# A two-helix minibinder on a PadR family regulator

The binder covered a surface of helices and loops, mixing exposed hydrophobic side chains with charged ones, on a PadR family transcriptional regulator from Chloroflexota. All structures and binding effects here were model predictions, and experiments might show otherwise.

Target sequence: MSLAHAILGLLNYQPMSGYDLKHLAFDRTIAHFWPADQAQIYRTLDKMAGEGWIAGELEVQSDRPNRRVFTITEAGRAELDRWLHTPQAIPAHREAFLVQMFFAAQLPDAVILEHIDQQIAARQARLDQFGQIIAPSPDEGPLRREQVFWRLTLEFGLAHERMCIEWLELSKQTIRSAAQPPDTKDAPHEG

Starting binder: GKITKEELLKIRRKNMEKLVRKLEELEEAGASKKEIKAANHEIWDNPFEYHRKFKELEEEEKAEQ

Computed backbone of the complex, before any changes:
Amino acid sequence: MSLAHAILGLLNYQPMSGYDLKHLAFDRTIAHFWPADQAQIYRTLDKMAGEGWIAGELEVQSDRPNRRVFTITEAGRAELDRWLHTPQAIPAHREAFLVQMFFAAQLPDAVILEHIDQQIAARQARLDQFGQIIAPSPDEGPLRREQVFWRLTLEFGLAHERMCIEWLELSKQTIRSAAQPPDTKDAPHEG
Amino acid sequence: GKITKEELLKIRRKNMEKLVRKLEELEEAGASKKEIKAANHEIWDNPFEYHRKFKELEEEEKAEQ
Repeated sequence: MSLAHAILGLLNYQPMSGYDLKHLAFDRTIAHFWPADQAQIYRTLDKMAGEGWIAGELEVQSDRPNRRVFTITEAGRAELDRWLHTPQAIPAHREAFLVQMFFAAQLPDAVILEHIDQQIAARQARLDQFGQIIAPSPDEGPLRREQVFWRLTLEFGLAHERMCIEWLELSKQTIRSAAQPPDTKDAPHEG
Repeated sequence: GKITKEELLKIRRKNMEKLVRKLEELEEAGASKKEIKAANHEIWDNPFEYHRKFKELEEEEKAEQ
């Protein structure tokens, strides 16, 4: 369960409530590779408490709602360490758009080219969102070891979206070139 | 008097809450992205320093046993 291990990693650094996990991490620092909604976080915390990986204590505050604050246990640290040492398989890759592309011979070129343009626009919007993520920068001095790894995960997101956009642009070129009959090279080109 | 692991965790929790309040106040005030970035980094940099101190205390306790 990668969500549970993300929570274990966060709690290994400090005690946090479900609100803190959502607000400080899943909406900010790790949103780009492991988004999680509030219901998923609280259900996962319940399971982790049942496994004995974390312990909850009610925190009473006079100027804020009462919150359950979780701390990682020795069993939770052992599980995090085990999981960090476990090689991870490459996940199955499933994208509905690739199914559309695979069968696009059934479409007029104008239709698939418009689908590609919509994909480029969506990917560019996501790339712009990654540019707004507040992440450690080497421009502000040497990064601490933990910050180096956090930065690498952001760089993966940037590289992934850039790669997708590049592939989509090349796909448009390929589709346009395939629409020209092989003997069009014998005719004048508009350049 | 050495500080216990439990006391260190309580200090970390209180310090994190202070830094989170600072971040929330900056956001409510419409502070710049640079100011918000610095406040956010402080929350996460500070817990890493306390984590290392906690591990040092654990190693000292084991060496004394």

Each candidate added substitutions to the reference, the best design so far. Substitutions always name binder residues, and their contact partners belong to the target.

## The first helix and its neighbors

The first candidate was M16L+R21M+K33R. Binder M16 lay against target Q14, M16 and D20, R21 paired with target D63, and K33 grazed Q132. The set was predicted to be harmless, and the reference stayed. Leucine touched target Q14 and L24, while the D63 salt bridge disappeared, suggesting it was dispensable.

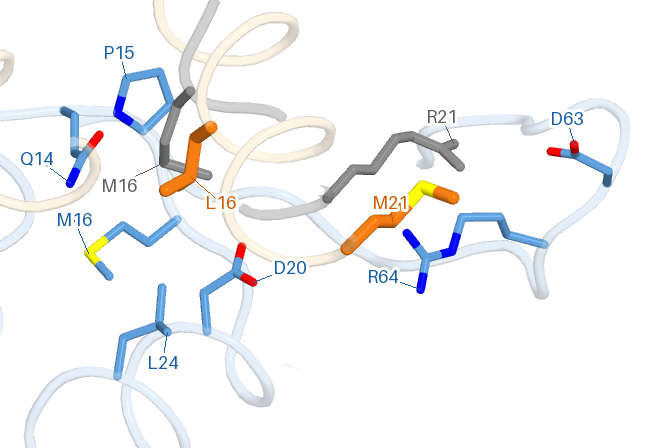
M16L and R21M near target Q14, L24, D63 and R64, with old side chains gray, new ones orange and target residues blue. Only one of the repeated predictions is pictured each time, with dashes for its possible hydrogen bonds; the text goes by what most predictions agree on, which may be fewer bonds.

In R13I+W44Y+F48L+R52K, R13 had formed salt bridges with target D20 and E59, W44 had nestled among L10, M16, L24, A25 and W150, and F48 had met Y13 and E146. The candidate scored below the reference, with no reliable placement. Removing a charge and shrinking two aromatics could each have contributed.

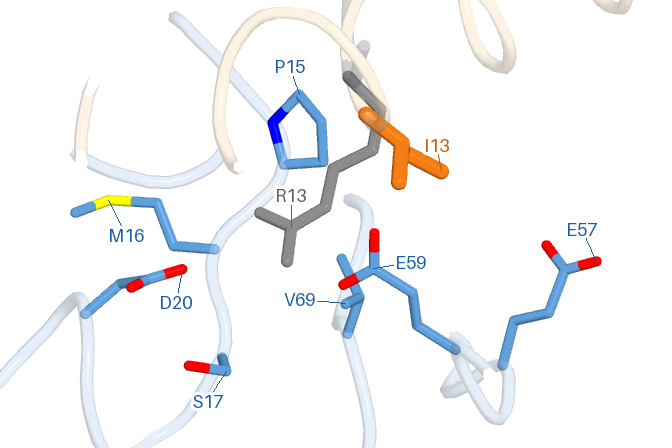
R13I near target P15, D20, E59 and V69.

R12Q+E24V+K33H+I36M altered R12's hydrogen bond to the target Y13 backbone, E24's salt bridge with R64, and contacts with Q132 and I134. It scored level with the reference. Glutamine bonded to target Q14, valine met H23, and histidine and methionine touched I134, perhaps offsetting the losses.

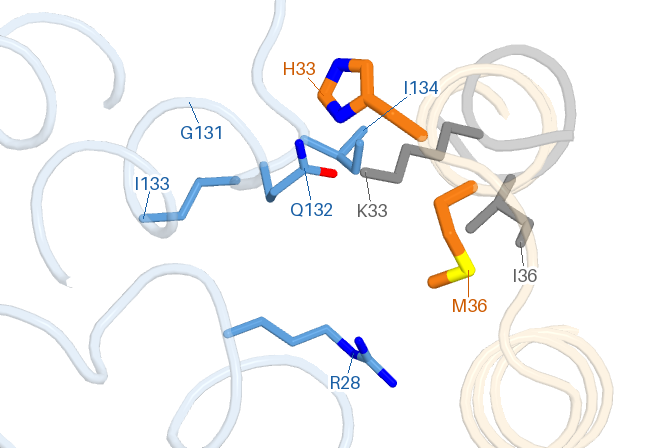
K33H and I36M near target Q132 and I134.

E17D+R21W+K33M followed. Binder E17 bonded to target Q61 but sat near the similarly charged E59, while R21 reached D63 and R64. The computed outcome was unchanged. Aspartate paired with target R67 yet remained near E59, methionine touched Q132, and tryptophan found no lasting partner.

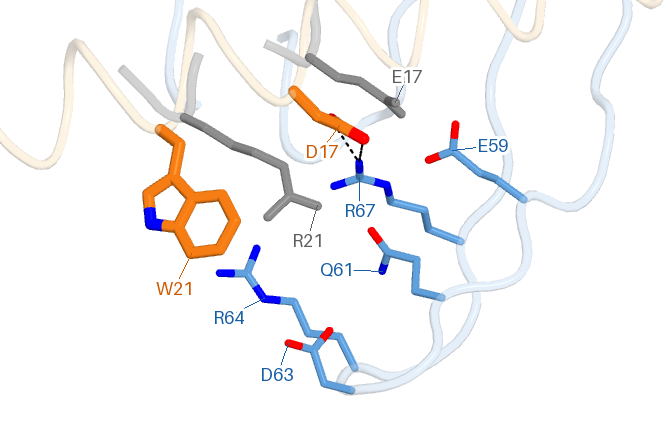
E17D and R21W near target E59, D63, R64 and R67.

M16I+H41W+R52Y changed the residue resting on target Q14, M16 and D20, plus two without stable contacts. It underperformed in silico, and its position on the target was uncertain. Isoleucine's branching or tryptophan's bulk may have fitted poorly.

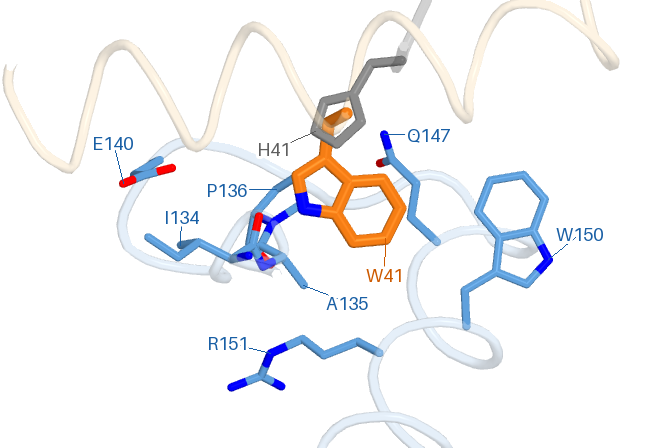
H41W near target I134, P136 and W150.

E17P+I36M+D45N+F54H involved the contacts with target Q61 and I134 and glancing ones with Q147 and R77. It was predicted to be harmful and gave no dependable complex. Proline was the likeliest cause, since it lacks the backbone NH needed within a helix.

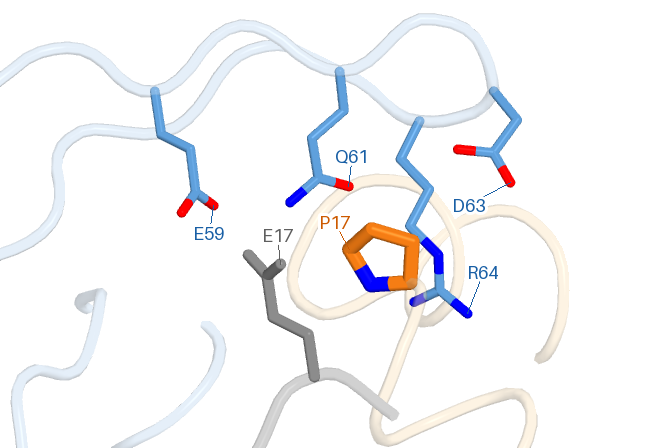
E17P, overlaid on the earlier design's pose, near target E59 and Q61.

## The acidic patch and the central surface

In E17K+R21M+N40Y, E17 again started beside target E59, R21 paired with D63, and N40 only brushed R28 and I134. This candidate scored far above the reference and replaced it. Lysine turned repulsion from target E59 into a salt bridge. Tyrosine lay against target R28, T29 and I134 and hydrogen-bonded to T29 and the L24 backbone. Either could explain the gain, whereas M21 made no lasting contact.

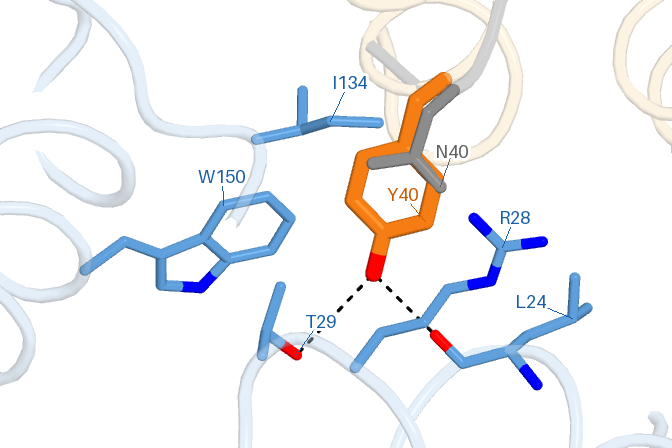
N40Y near target L24, R28, T29 and I134.

R13Q+K37E+H41M changed R13, paired with target D20 and E59; K37, paired with E140; and H41, resting on A135 and P136. It fell far below the reference in silico. Methionine added contacts with target I134 and W150, but the salt bridges vanished. These acidic sites probably favored positive partners.

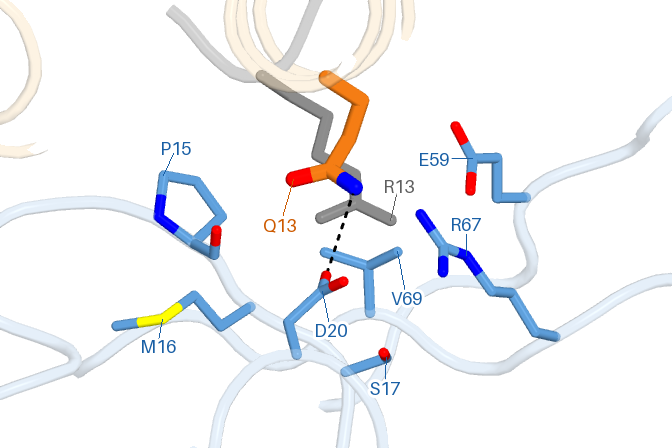
R13Q near target D20, E59 and V69.

Before E27Q+K33D+W44I, E27 paired with target R28, K33 bonded to the G131 backbone, and W44 touched L10, Y13, M16, L24 and W150. The set was predicted to be very harmful, and no trustworthy binding mode emerged. Isoleucine probably could not fill tryptophan's space, though the charge changes may also have mattered.

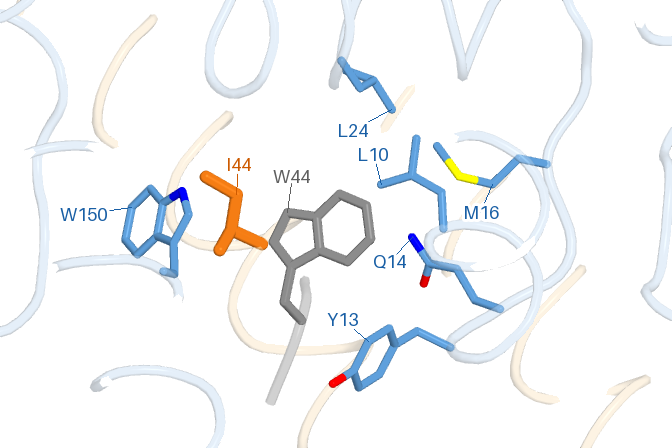
W44I near target L10, M16, L24 and W150.

M16F+H41Q+P47A+R52Y came next. Binder M16 touched target Q14, M16 and L24, H41 touched A135 and P136, P47 touched Y13 and E146, and R52 had no regular partner. The candidate outperformed the reference in silico and became the new one. Phenylalanine also reached target D20, tyrosine packed and hydrogen-bonded with E146, alanine retained Y13, and glutamine loosened its contacts. Broader aromatic packing and a helix relieved of proline were plausible, inseparable reasons.

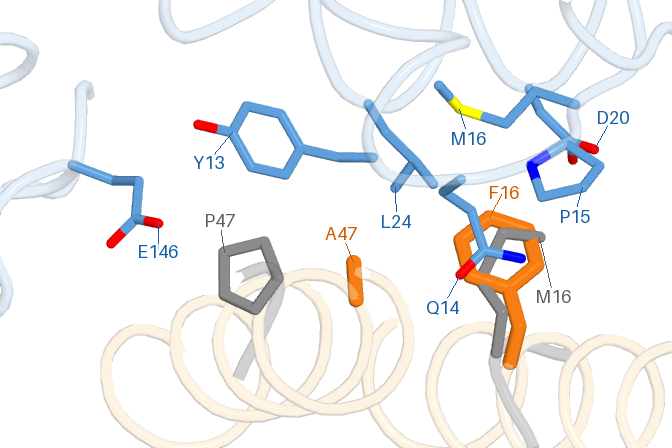
M16F and P47A near target Y13, Q14, D20 and L24.

## The rim and the second helix

In L9F+L23Y+D45N, L9 had no persistent contact, L23 skimmed target L24 and R28, and D45 paired with R144. The candidate tied with the reference in silico and was not kept. Phenylalanine reached target P15 and T71, tyrosine met L24, R28 and I134, and asparagine traded the salt bridge for a hydrogen bond to Q147. Extra contacts did not guarantee improvement.

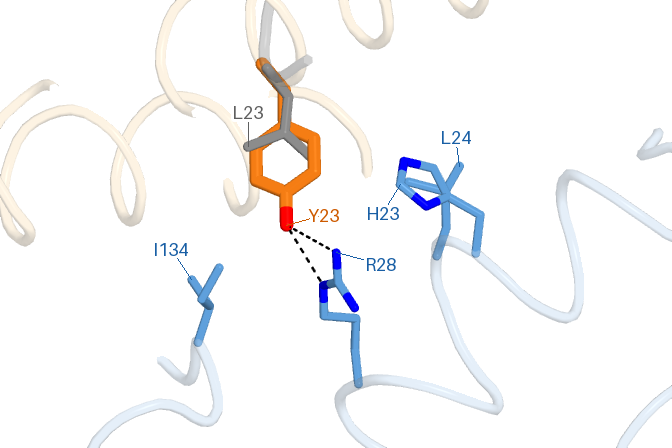
L23Y near target L24, R28 and I134.

F16I+E27I+K37H+D45P replaced the ring against target Q14, M16, D20 and L24 and the partners of R28, E140 and R144. It scored far below the reference and could not be placed with confidence. Lost charges, reduced packing and a helical proline were all possible causes.

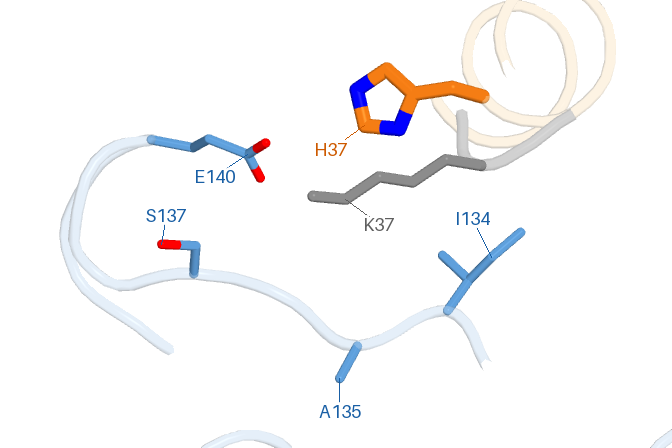
K37H, overlaid on the earlier design's pose, near target I134 and E140.

With Y40R+A47S+E58Q, the old tyrosine had spanned target L24, R28, T29 and I134, alanine had touched Y13, and glutamate had paired with R77. The predicted effect was strongly harmful. Serine bonded to target Q14, but arginine lost T29 and sat beside the positive R28, while glutamine let go of R77. Repulsion and the lost pair probably outweighed new hydrogen bonds.

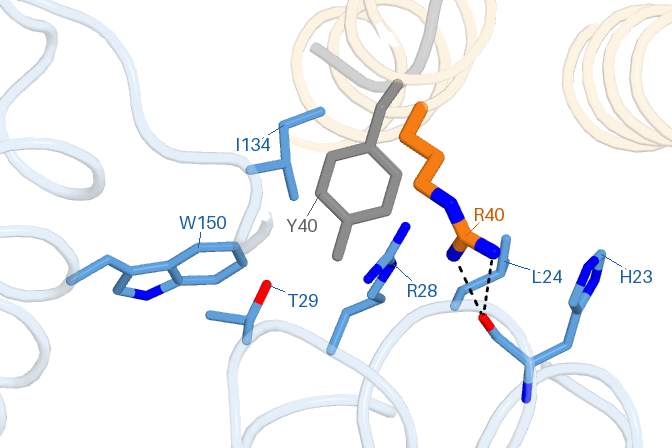
Y40R near target H23, R28, T29 and I134.

F16M+E27Q+E58D revisited the ring near target Q14 and L24 and the salt bridges to R28 and R77. It underperformed badly in silico. Methionine kept most contacts, though not target M16. Glutamine only grazed target R28, and aspartate lost R77 and lay near the acidic E74, suggesting that reach mattered alongside charge.

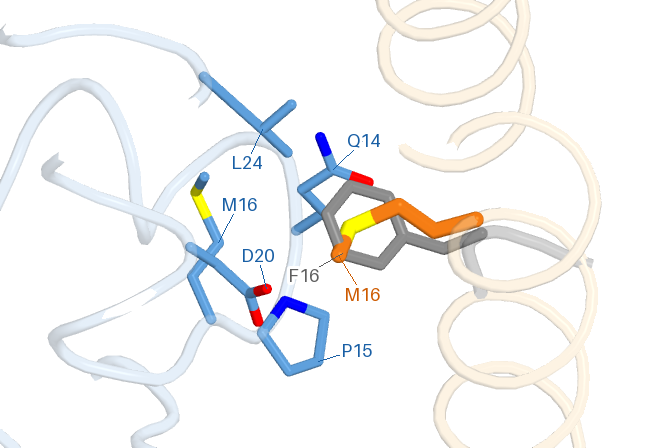
F16M near target Q14, M16, D20 and L24.

In K37R+I43Y+F48D+Y52R, the old residues touched, respectively, target I134 and E140; L24; Y13, R144 and E146; and E146. The candidate scored below the reference. R37 kept its salt bridge and Y43 bonded to target Q14. D48 paired with target R144 but approached E146, R52 lost contact, and binder Y40 slipped off L24, R28 and T29. Diminished aromatic packing was a likely cost.

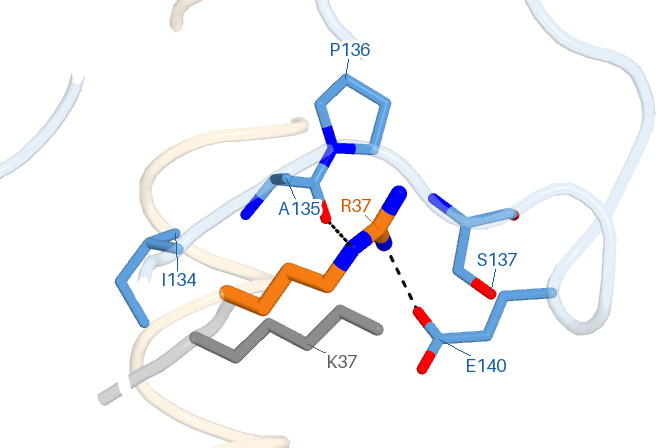
K37R near target I134, P136 and E140.

E49M+Y52F+E58F removed the groups pairing with target R144 and R77 and the hydroxyl of the tyrosine bonded to E146. It was predicted to be severely harmful, with no convincing docked structure. Nonpolar replacements presumably left those charges unsatisfied.

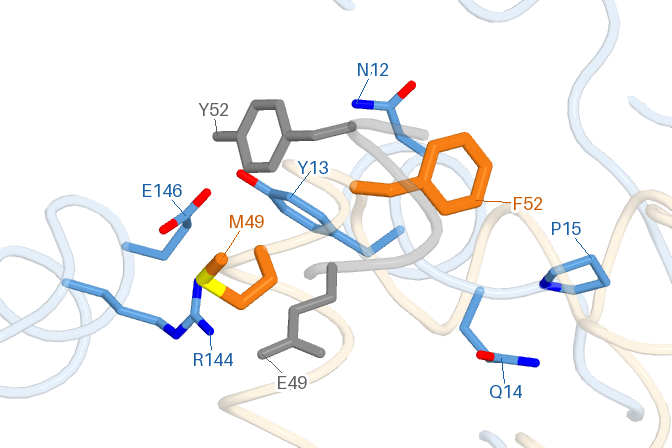
E49M and Y52F, overlaid on the earlier design's pose, near target R144 and E146.

## The whole interface

The best design carried M16F+E17K+R21M+N40Y+H41Q+P47A+R52Y. It scored far above the start, and its interface was predicted with confidence.

Final binder: GKITKEELLKIRRKNFKKLVMKLEELEEAGASKKEIKAAYQEIWDNAFEYHYKFKELEEEEKAEQ

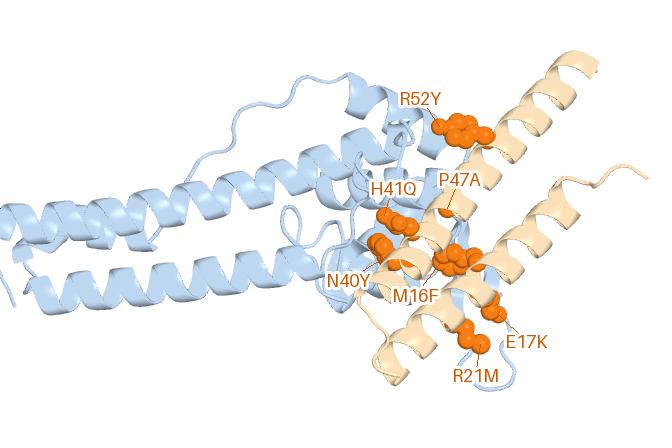
The final complex, with the target pale blue, the binder pale orange and side chains that differ from the start as orange spheres.

Because substitutions came in groups, each positional preference remained an inference. The predictions favored an aromatic center: binder W44 against target L10 and M16, F16 against Q14 and L24, and F48 against Y13. Tyrosines at binder positions 40 and 52 combined packing with hydrogen bonds to the target L24 backbone and E146.

Around that center, the predictions favored complementary charges: binder R13 and K17 at target D20 and E59, K37 at E140, and glutamates 27, 49 and 58 at R28, R144 and R77. Binder positions 21 and 33 tolerated varied side chains. The changes to avoid, by these predictions, were new prolines within helices, isoleucine at 16, smaller residues at 44 or 48, arginine at 40, and loss of the charge pairs at 13, 27, 37 or 58.